Designing a small helical binder for an archaeal MPN domain

Our target is an MPN domain-containing protein from unclassified Theionarchaea, and the sequence may represent just one domain of it.

Target sequence: MFLNQEQFRVILLDSKKRLIRTCIVSIGSLNAATVHPRDVYRPAITYGAASLILVHNHPSGDPTPSDQDILLAQQLYMCGSILDITVSDHAIIGTEGFVCLKEQELI

We begin with a minibinder of 67 residues: DKEEAERFLERTKRIYIRVKEFKEIFQEIASSSGSSSSFKYVSIFISNLADLIELLEELIQEEIKNQ

Backbone model:
């Protein structure tokens, strides 16, 4: 990823998996103190998303998830289940690759 | 339109009640399990549900004001 700071984004999808919009939720150090479920789900609820994809980058270029990344992703995934807004995946973007947390069964 | 706004409000109120019910369930689970370290994770989740309840209250109030 080319960004010099971590950015957390939400891709909002309708019931046919078509893009509604993409929202930047946070810029800078990402953790439970800087990415809150309300910041993800306010736009999701407001724009009527049926599902969403979570995306963030590591400025280091290494897409390997930290323990904090996994905890945050799991919390957001469980919140989505209760809100009836499915988290389809959570992608961590590196320089030459990416890791998808749901595909790796970490969420 | 007015019917879309009413459907949004009705759905949002239903979800609001659902999240409150789940928060109560998880609070009971956490109380019954004591201070196990595996329930630090549940405590964080309960806090996240509380934040979502506040969000839903805000969205409901905003929608009511717009009607």
């Amino acid at each position: 990823m080319f960004l010099n700071q971590e950015q957390f984004r939400v891709i909002l999808l309708d019931s046919k998996k078509r893009l509604i919009r993409t929202c930047i939720v946070s810029i800078g150090s990402l953790n439970a103190a800087t990415v809150h479920p309300r910041d993800v789900y306010r736009p999701a609820i407001t724009y009527g998303a049926a599902s969403l994809i979570l995306v963030h980058n590591h400025p280091s270029g290494d897409p390997t998830p930290s323990d904090q990344d996994i905890l945050l992703a799991q919390q957001l995934y469980m919140c989505g289940s209760i809100l009836d807004i499915t988290v389809s995946d959570h992608a961590i973007i590196g320089t030459e690759g990416f890791v998808c947390l749901k595909e790796q069964e970490l969420i | 339109d007015k019917e879309e706004a009413e459907r949004f409000l009705e759905r949002t109120k239903r979800i609001y009640i659902r999240v409150k019910e789940f928060k109560e369930i998880f609070q009971e689970i956490a109380s019954s399990s004591g201070s196990s370290s595996s329930f630090k994770y549940v405590s964080i989740f309960i806090s996240n549900l509380a934040d979502l309840i506040e969000l839903l209250e805000e969205l409901i109030q905003e929608e009511i004001k717009n009607q």

The site lies mainly on two helical stretches of the target. One presents Pro37, Arg38, Tyr41, Arg42 and Ile45, and the other Leu71, Gln74, Gln75, Met78, Cys79, Ile82 and Leu83. The binder meets them with two helices of its own.

Every structure here is a model, and every verdict on binding comes from computation rather than experiment. In each round, a script mutates the best design so far, which we call the parent, and we compare the variant with it.

Round 1. We start on the binder's first helix, with phenylalanine in place of Thr12, and the variant comes out far behind in the prediction. The threonine only grazes the target's Ile45. With phenylalanine, the model cannot settle on a bound arrangement, so we have no new contacts to inspect. Perhaps a large, rigid ring does not fit here. We keep the parent.

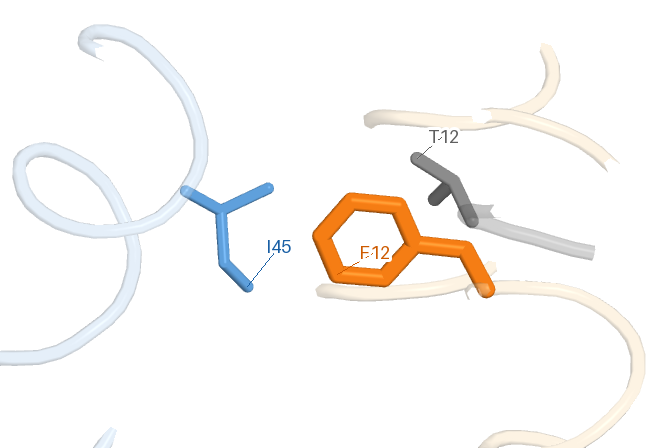
Phenylalanine in place of binder Thr12 near target Ile45, with the old side chain in gray, the new one in orange and target residues in blue. Throughout, dashed lines are the polar contacts of just the one model drawn; the text follows the consensus of the predictions, so the two can differ.

Round 2. Now we have histidine in place of Phe22 and aspartate in place of Asn48, on the second helix. Predicted affinity decreases. Histidine still rests on the target's Ile82, and aspartate on its Pro37, but the asparagine's hydrogen bond to target Gln75 is gone. Binder Ile44 and Phe45 also lose hold of Gln75, and new contacts with target Arg38, Thr46 and Ala49 do not compensate. Aspartate lacks asparagine's hydrogen-bond donor, which may matter, but we cannot separate the two mutations. Neither is kept.

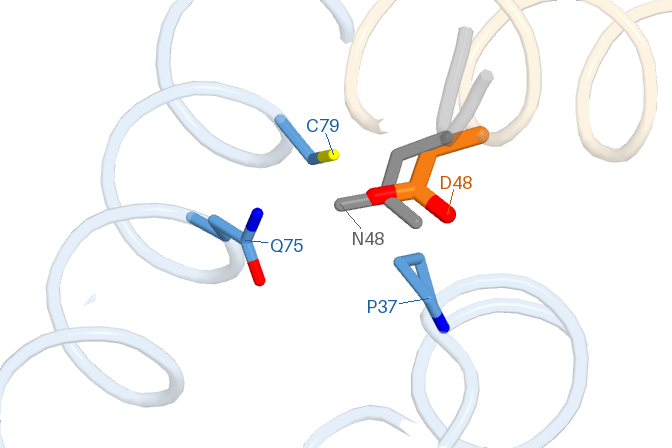
Aspartate in place of binder Asn48, with target Pro37, Gln75 and Cys79.

Round 3. Isoleucine in place of Thr12 is predicted to be neutral. Like threonine, it just brushes the target's Ile45. Making this side chain more hydrophobic adds no real packing, and the parent stands.

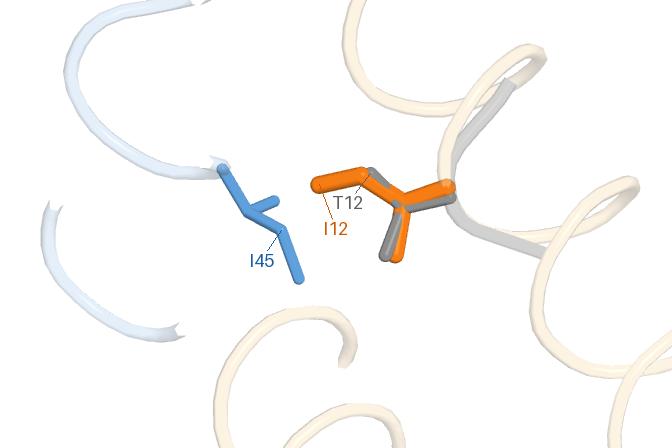
Isoleucine in place of binder Thr12, beside target Ile45.

Round 4. On the second helix, we put tyrosine in place of Phe45 and isoleucine in place of Leu55. Computed binding goes down sharply. In the parent, Phe45 lies against the target's Gln75, Met78, Cys79 and Ile82, with a backbone hydrogen bond to Gln75, while Leu55 lies against target Arg38, Tyr41 and Arg42. The variant yields no reliable complex. The added hydroxyl or the relocated branch could disturb a close fit, but this round cannot tell us which. We drop both.

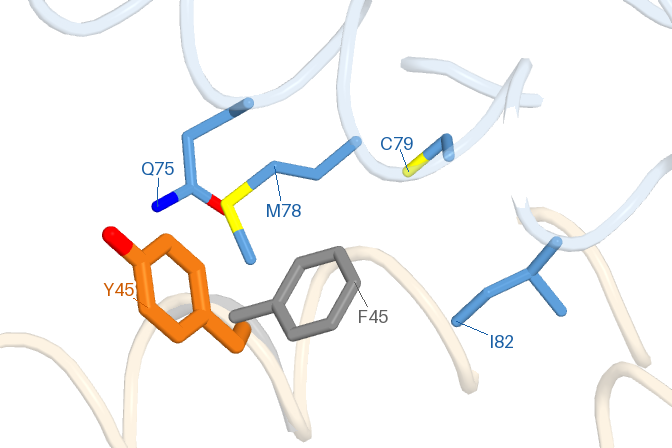
Tyrosine in place of binder Phe45, laid onto the parent's pose, with target Gln75, Met78, Cys79 and Ile82.

Round 5. With tyrosine in place of Phe22, the prediction is essentially level. Either ring leans on the target's Ile82, and the hydroxyl finds no new partner. We stay with the parent.

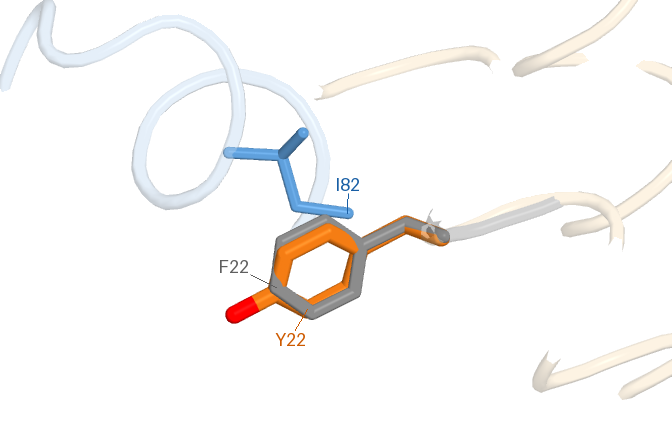
Tyrosine in place of binder Phe22, next to target Ile82.

Round 6. Next comes glutamate in place of Asp51, on the second helix, and predicted affinity holds steady. The aspartate makes glancing contact with the target's Arg38, and the longer glutamate skims target His36 and Pro37 instead. Neither acid forms a steady salt bridge in these models, so the extra reach seems to buy nothing. It is not carried forward.

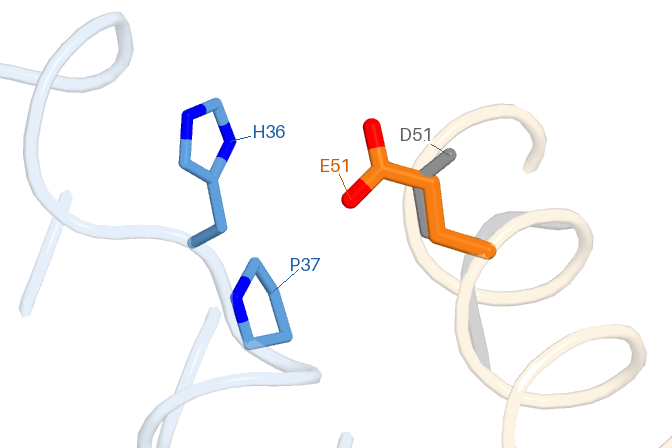
Glutamate in place of binder Asp51, with target His36 and Pro37.

Round 7. Arginine in place of Phe45 makes the design much less likely to bind, by the model. The ring's packing around the target's Met78, Cys79 and Ile82 is exchanged for no dependable pose at all. A flexible, charged side chain is probably a poor match for this largely nonpolar patch, where burying a charge would be costly. Phenylalanine stays.

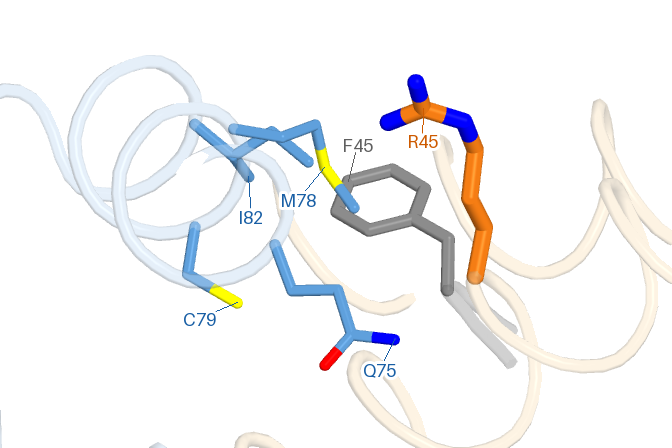
Arginine in place of binder Phe45, among target Gln75, Met78, Cys79 and Ile82.

Round 8. Here we have alanine in place of Leu55, which is predicted to be strongly deleterious. Leucine covers the target's Tyr41 and lies along Arg38 and Arg42. Remember that an arginine offers a hydrocarbon stem as well as a charged tip. A lone methyl group presumably leaves that surface uncovered, and the model no longer places the binder with any certainty. We retain leucine.

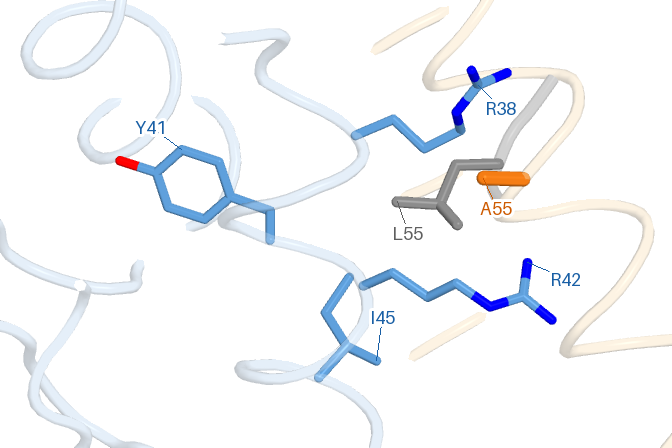
Alanine in place of binder Leu55, with target Arg38, Tyr41, Arg42 and Ile45.

Round 9. One helical turn away, we put valine in place of Leu52, and predicted affinity decreases steeply. This leucine spans both target helices, touching Pro37 and Tyr41 on one and Cys79 and Leu83 on the other. With valine, no convincing complex emerges. It is shorter, branches nearer the backbone and is less comfortable in a helix, so hydrophobic character alone appears insufficient. The parent remains.

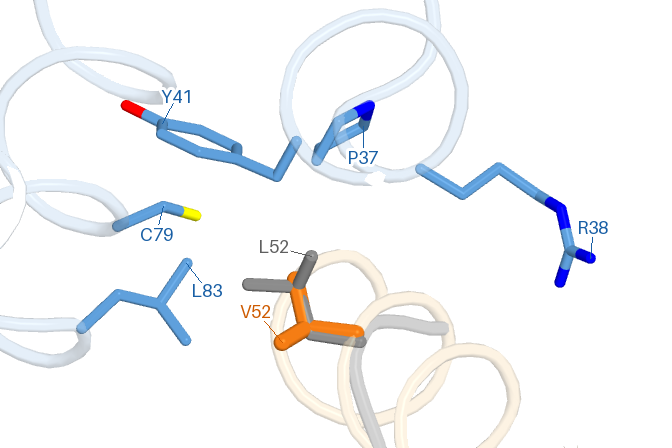
Valine in place of binder Leu52, with target Pro37, Arg38, Tyr41, Cys79 and Leu83.

Round 10. This variant combines glutamine in place of Arg11 with alanine in place of Leu55, and it comes out well behind in the prediction. The parent's Arg11, on the first helix, has only fleeting contact with the target's Leu83 and Asp84. Again there is no trustworthy pose. The alanine did as much by itself in round 8, so we learn only that glutamine does not rescue it. Both are discarded.

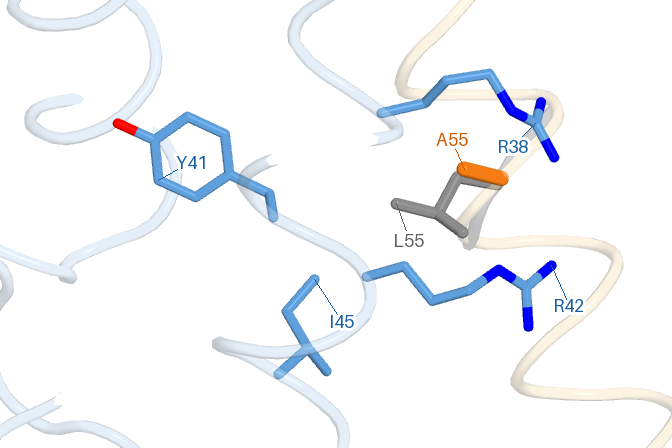
Alanine in place of binder Leu55, laid onto the parent's pose, with target Arg38, Tyr41, Arg42 and Ile45.

Round 11. We try serine in place of Phe22, and computed binding goes up. Small as it is, serine still contacts the target's Ile82. Elsewhere, binder Phe8 gains packing on target Thr46, while binder Phe45 loses its contact with Ile82. Since tyrosine was neutral and the histidine variant fell behind, one reading is that a ring is unnecessary here and a smaller residue lets the helices settle differently. The contacts alone do not establish that. This variant becomes the parent.

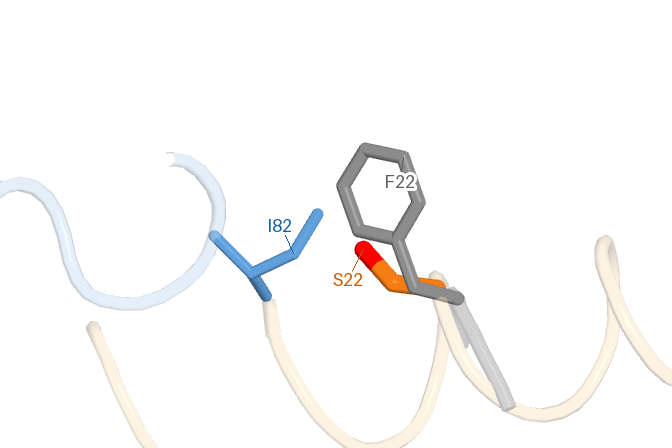
Serine in place of binder Phe22, next to target Ile82.

Round 12. Tryptophan in place of Phe45 is predicted to be highly deleterious. The parent's phenylalanine sits against the target's Gln75, Met78 and Cys79, but the double ring leaves the model without a credible docking. Taken with arginine, and more tentatively tyrosine, this suggests a snug spot that resists extra bulk or polarity. We keep phenylalanine.

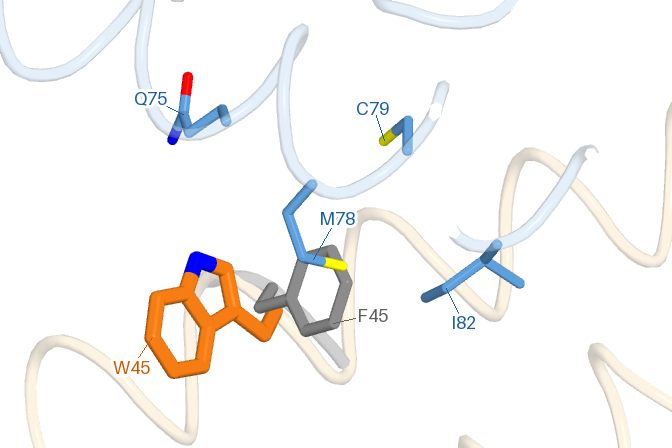
Tryptophan in place of binder Phe45, with target Gln75, Met78, Cys79 and Ile82.

Round 13. Back on the first helix, with glutamine in place of Arg18, computed binding hardly moves. Arginine hydrogen-bonds to the target's backbone at Ser81 and Ile82, and glutamine keeps only the bond to Ile82. Backbone carbonyls near the end of a helix can accept neutral or charged donors, so the charge may be dispensable. With no gain, arginine stays.

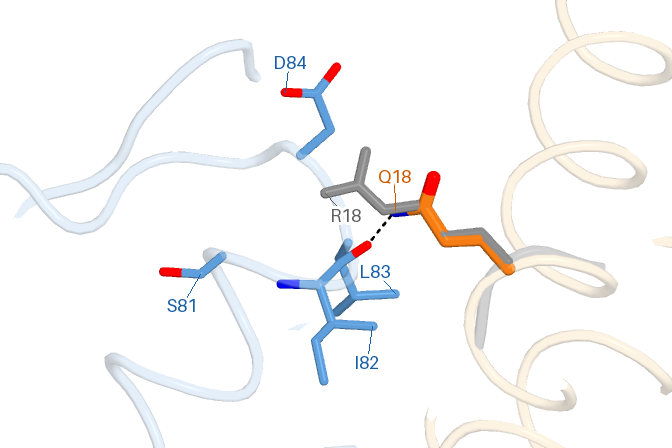
Glutamine in place of binder Arg18, with target Ser81, Ile82, Leu83 and Asp84.

Round 14. Arginine in place of Lys2 leaves predicted affinity about where it was. At this tip of the first helix, neither side chain makes lasting contact with the target, and the charge is the same. The parent is unchanged.

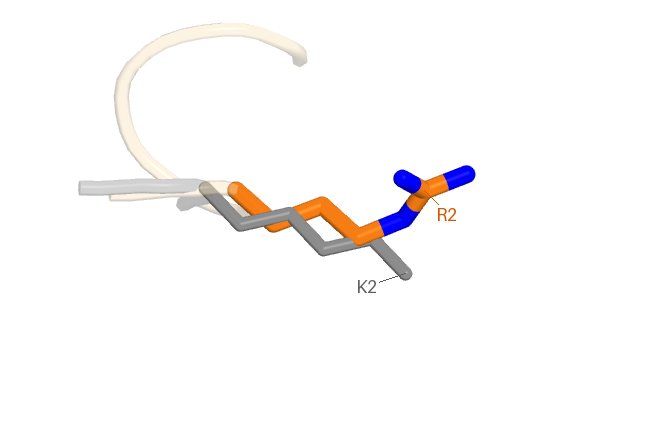
Arginine in place of binder Lys2, with no target residue close enough to be drawn.

Round 15. With leucine in place of Thr12, the design is about as likely to bind, by the model. Leucine, too, scarcely reaches the target's Ile45. Binder Asp51 gains a salt bridge, a hydrogen bond and packing with target Arg38, while binder Phe8 loses target Thr46. Notice that new contacts need not mean a better prediction. Position 12 seems to tolerate aliphatic side chains, though not the ring we tried, and we keep threonine.

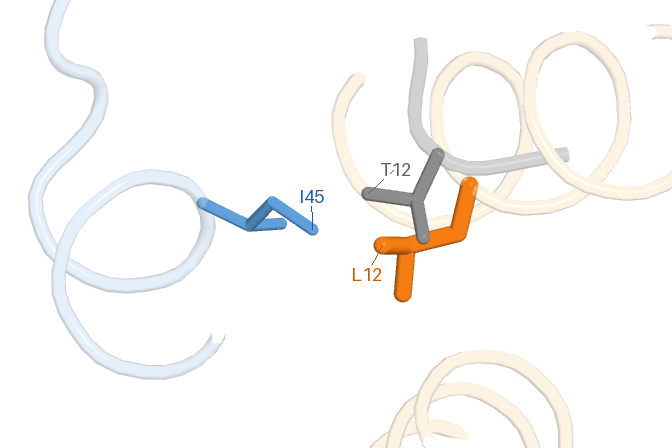
Leucine in place of binder Thr12, beside target Ile45.

Round 16. We put leucine in place of Ile15 and phenylalanine in place of the binder's Tyr41, and the pair comes out ahead in the prediction. On the first helix, leucine packs against the target's Leu83, as isoleucine did. On the second, tyrosine lay against target Leu71 and Met78 and hydrogen-bonded to Gln74. Phenylalanine gives up that bond but packs against all three and Gln75, with a backbone hydrogen bond to Gln75. Broader ring packing may help, as may leucine's preference for helices, but neither mutation is tested alone. Both are carried forward.

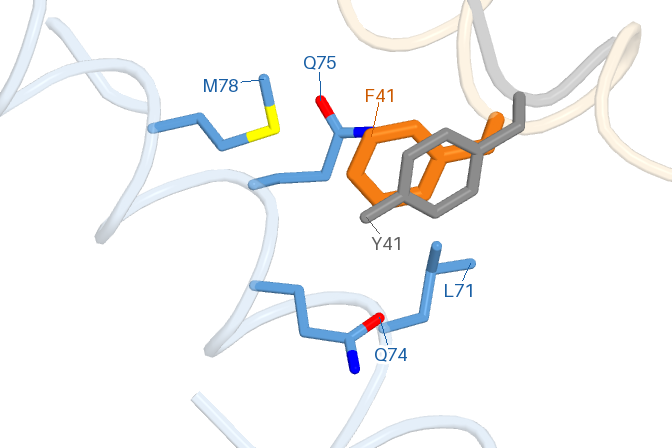
Phenylalanine in place of binder Tyr41, with target Leu71, Gln74, Gln75 and Met78.

That variant is our best overall. It carries Leu15, Ser22 and Phe41, has a confidently modelled interface and comes out far ahead of the starting design in the prediction.

Final sequence: DKEEAERFLERTKRLYIRVKESKEIFQEIASSSGSSSSFKFVSIFISNLADLIELLEELIQEEIKNQ

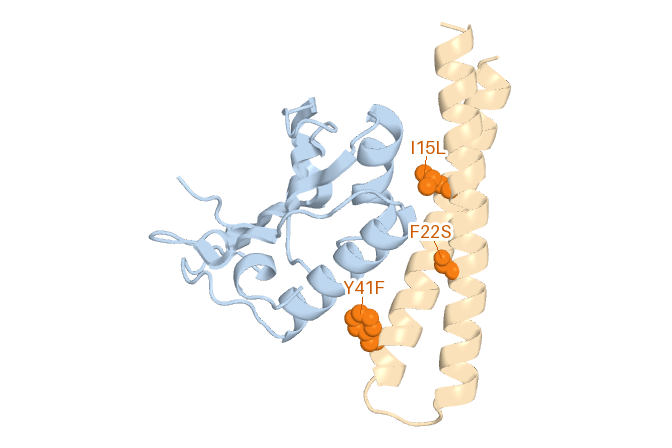
The whole final complex, with the target in pale blue, the binder in pale orange and the side chains that differ from the start as orange spheres.

So what does this target want? The predictions favor a closely fitted nonpolar row on the binder's second helix: Phe45 against target Met78 and Cys79, Leu52 between the two target helices, and Leu55 over target Tyr41 and the arginine stems. They also favor a small serine at binder position 22, beside target Ile82, and Leu15 and Phe41 as a pair.

Around that core, the models retain hydrogen bonds from binder Asn48 to target Gln75 and from binder position 18, arginine or glutamine, to the target's backbone. Binder Glu58 forms salt bridges with target Arg38 and Arg42, and Glu62 with Arg42, while binder Phe8 and Leu59 cover target Ile45, though these four go untested. What the predictions tell us to avoid in the binder is phenylalanine at 12, extra bulk or charge at 45, and shortening the leucines at 52 and 55.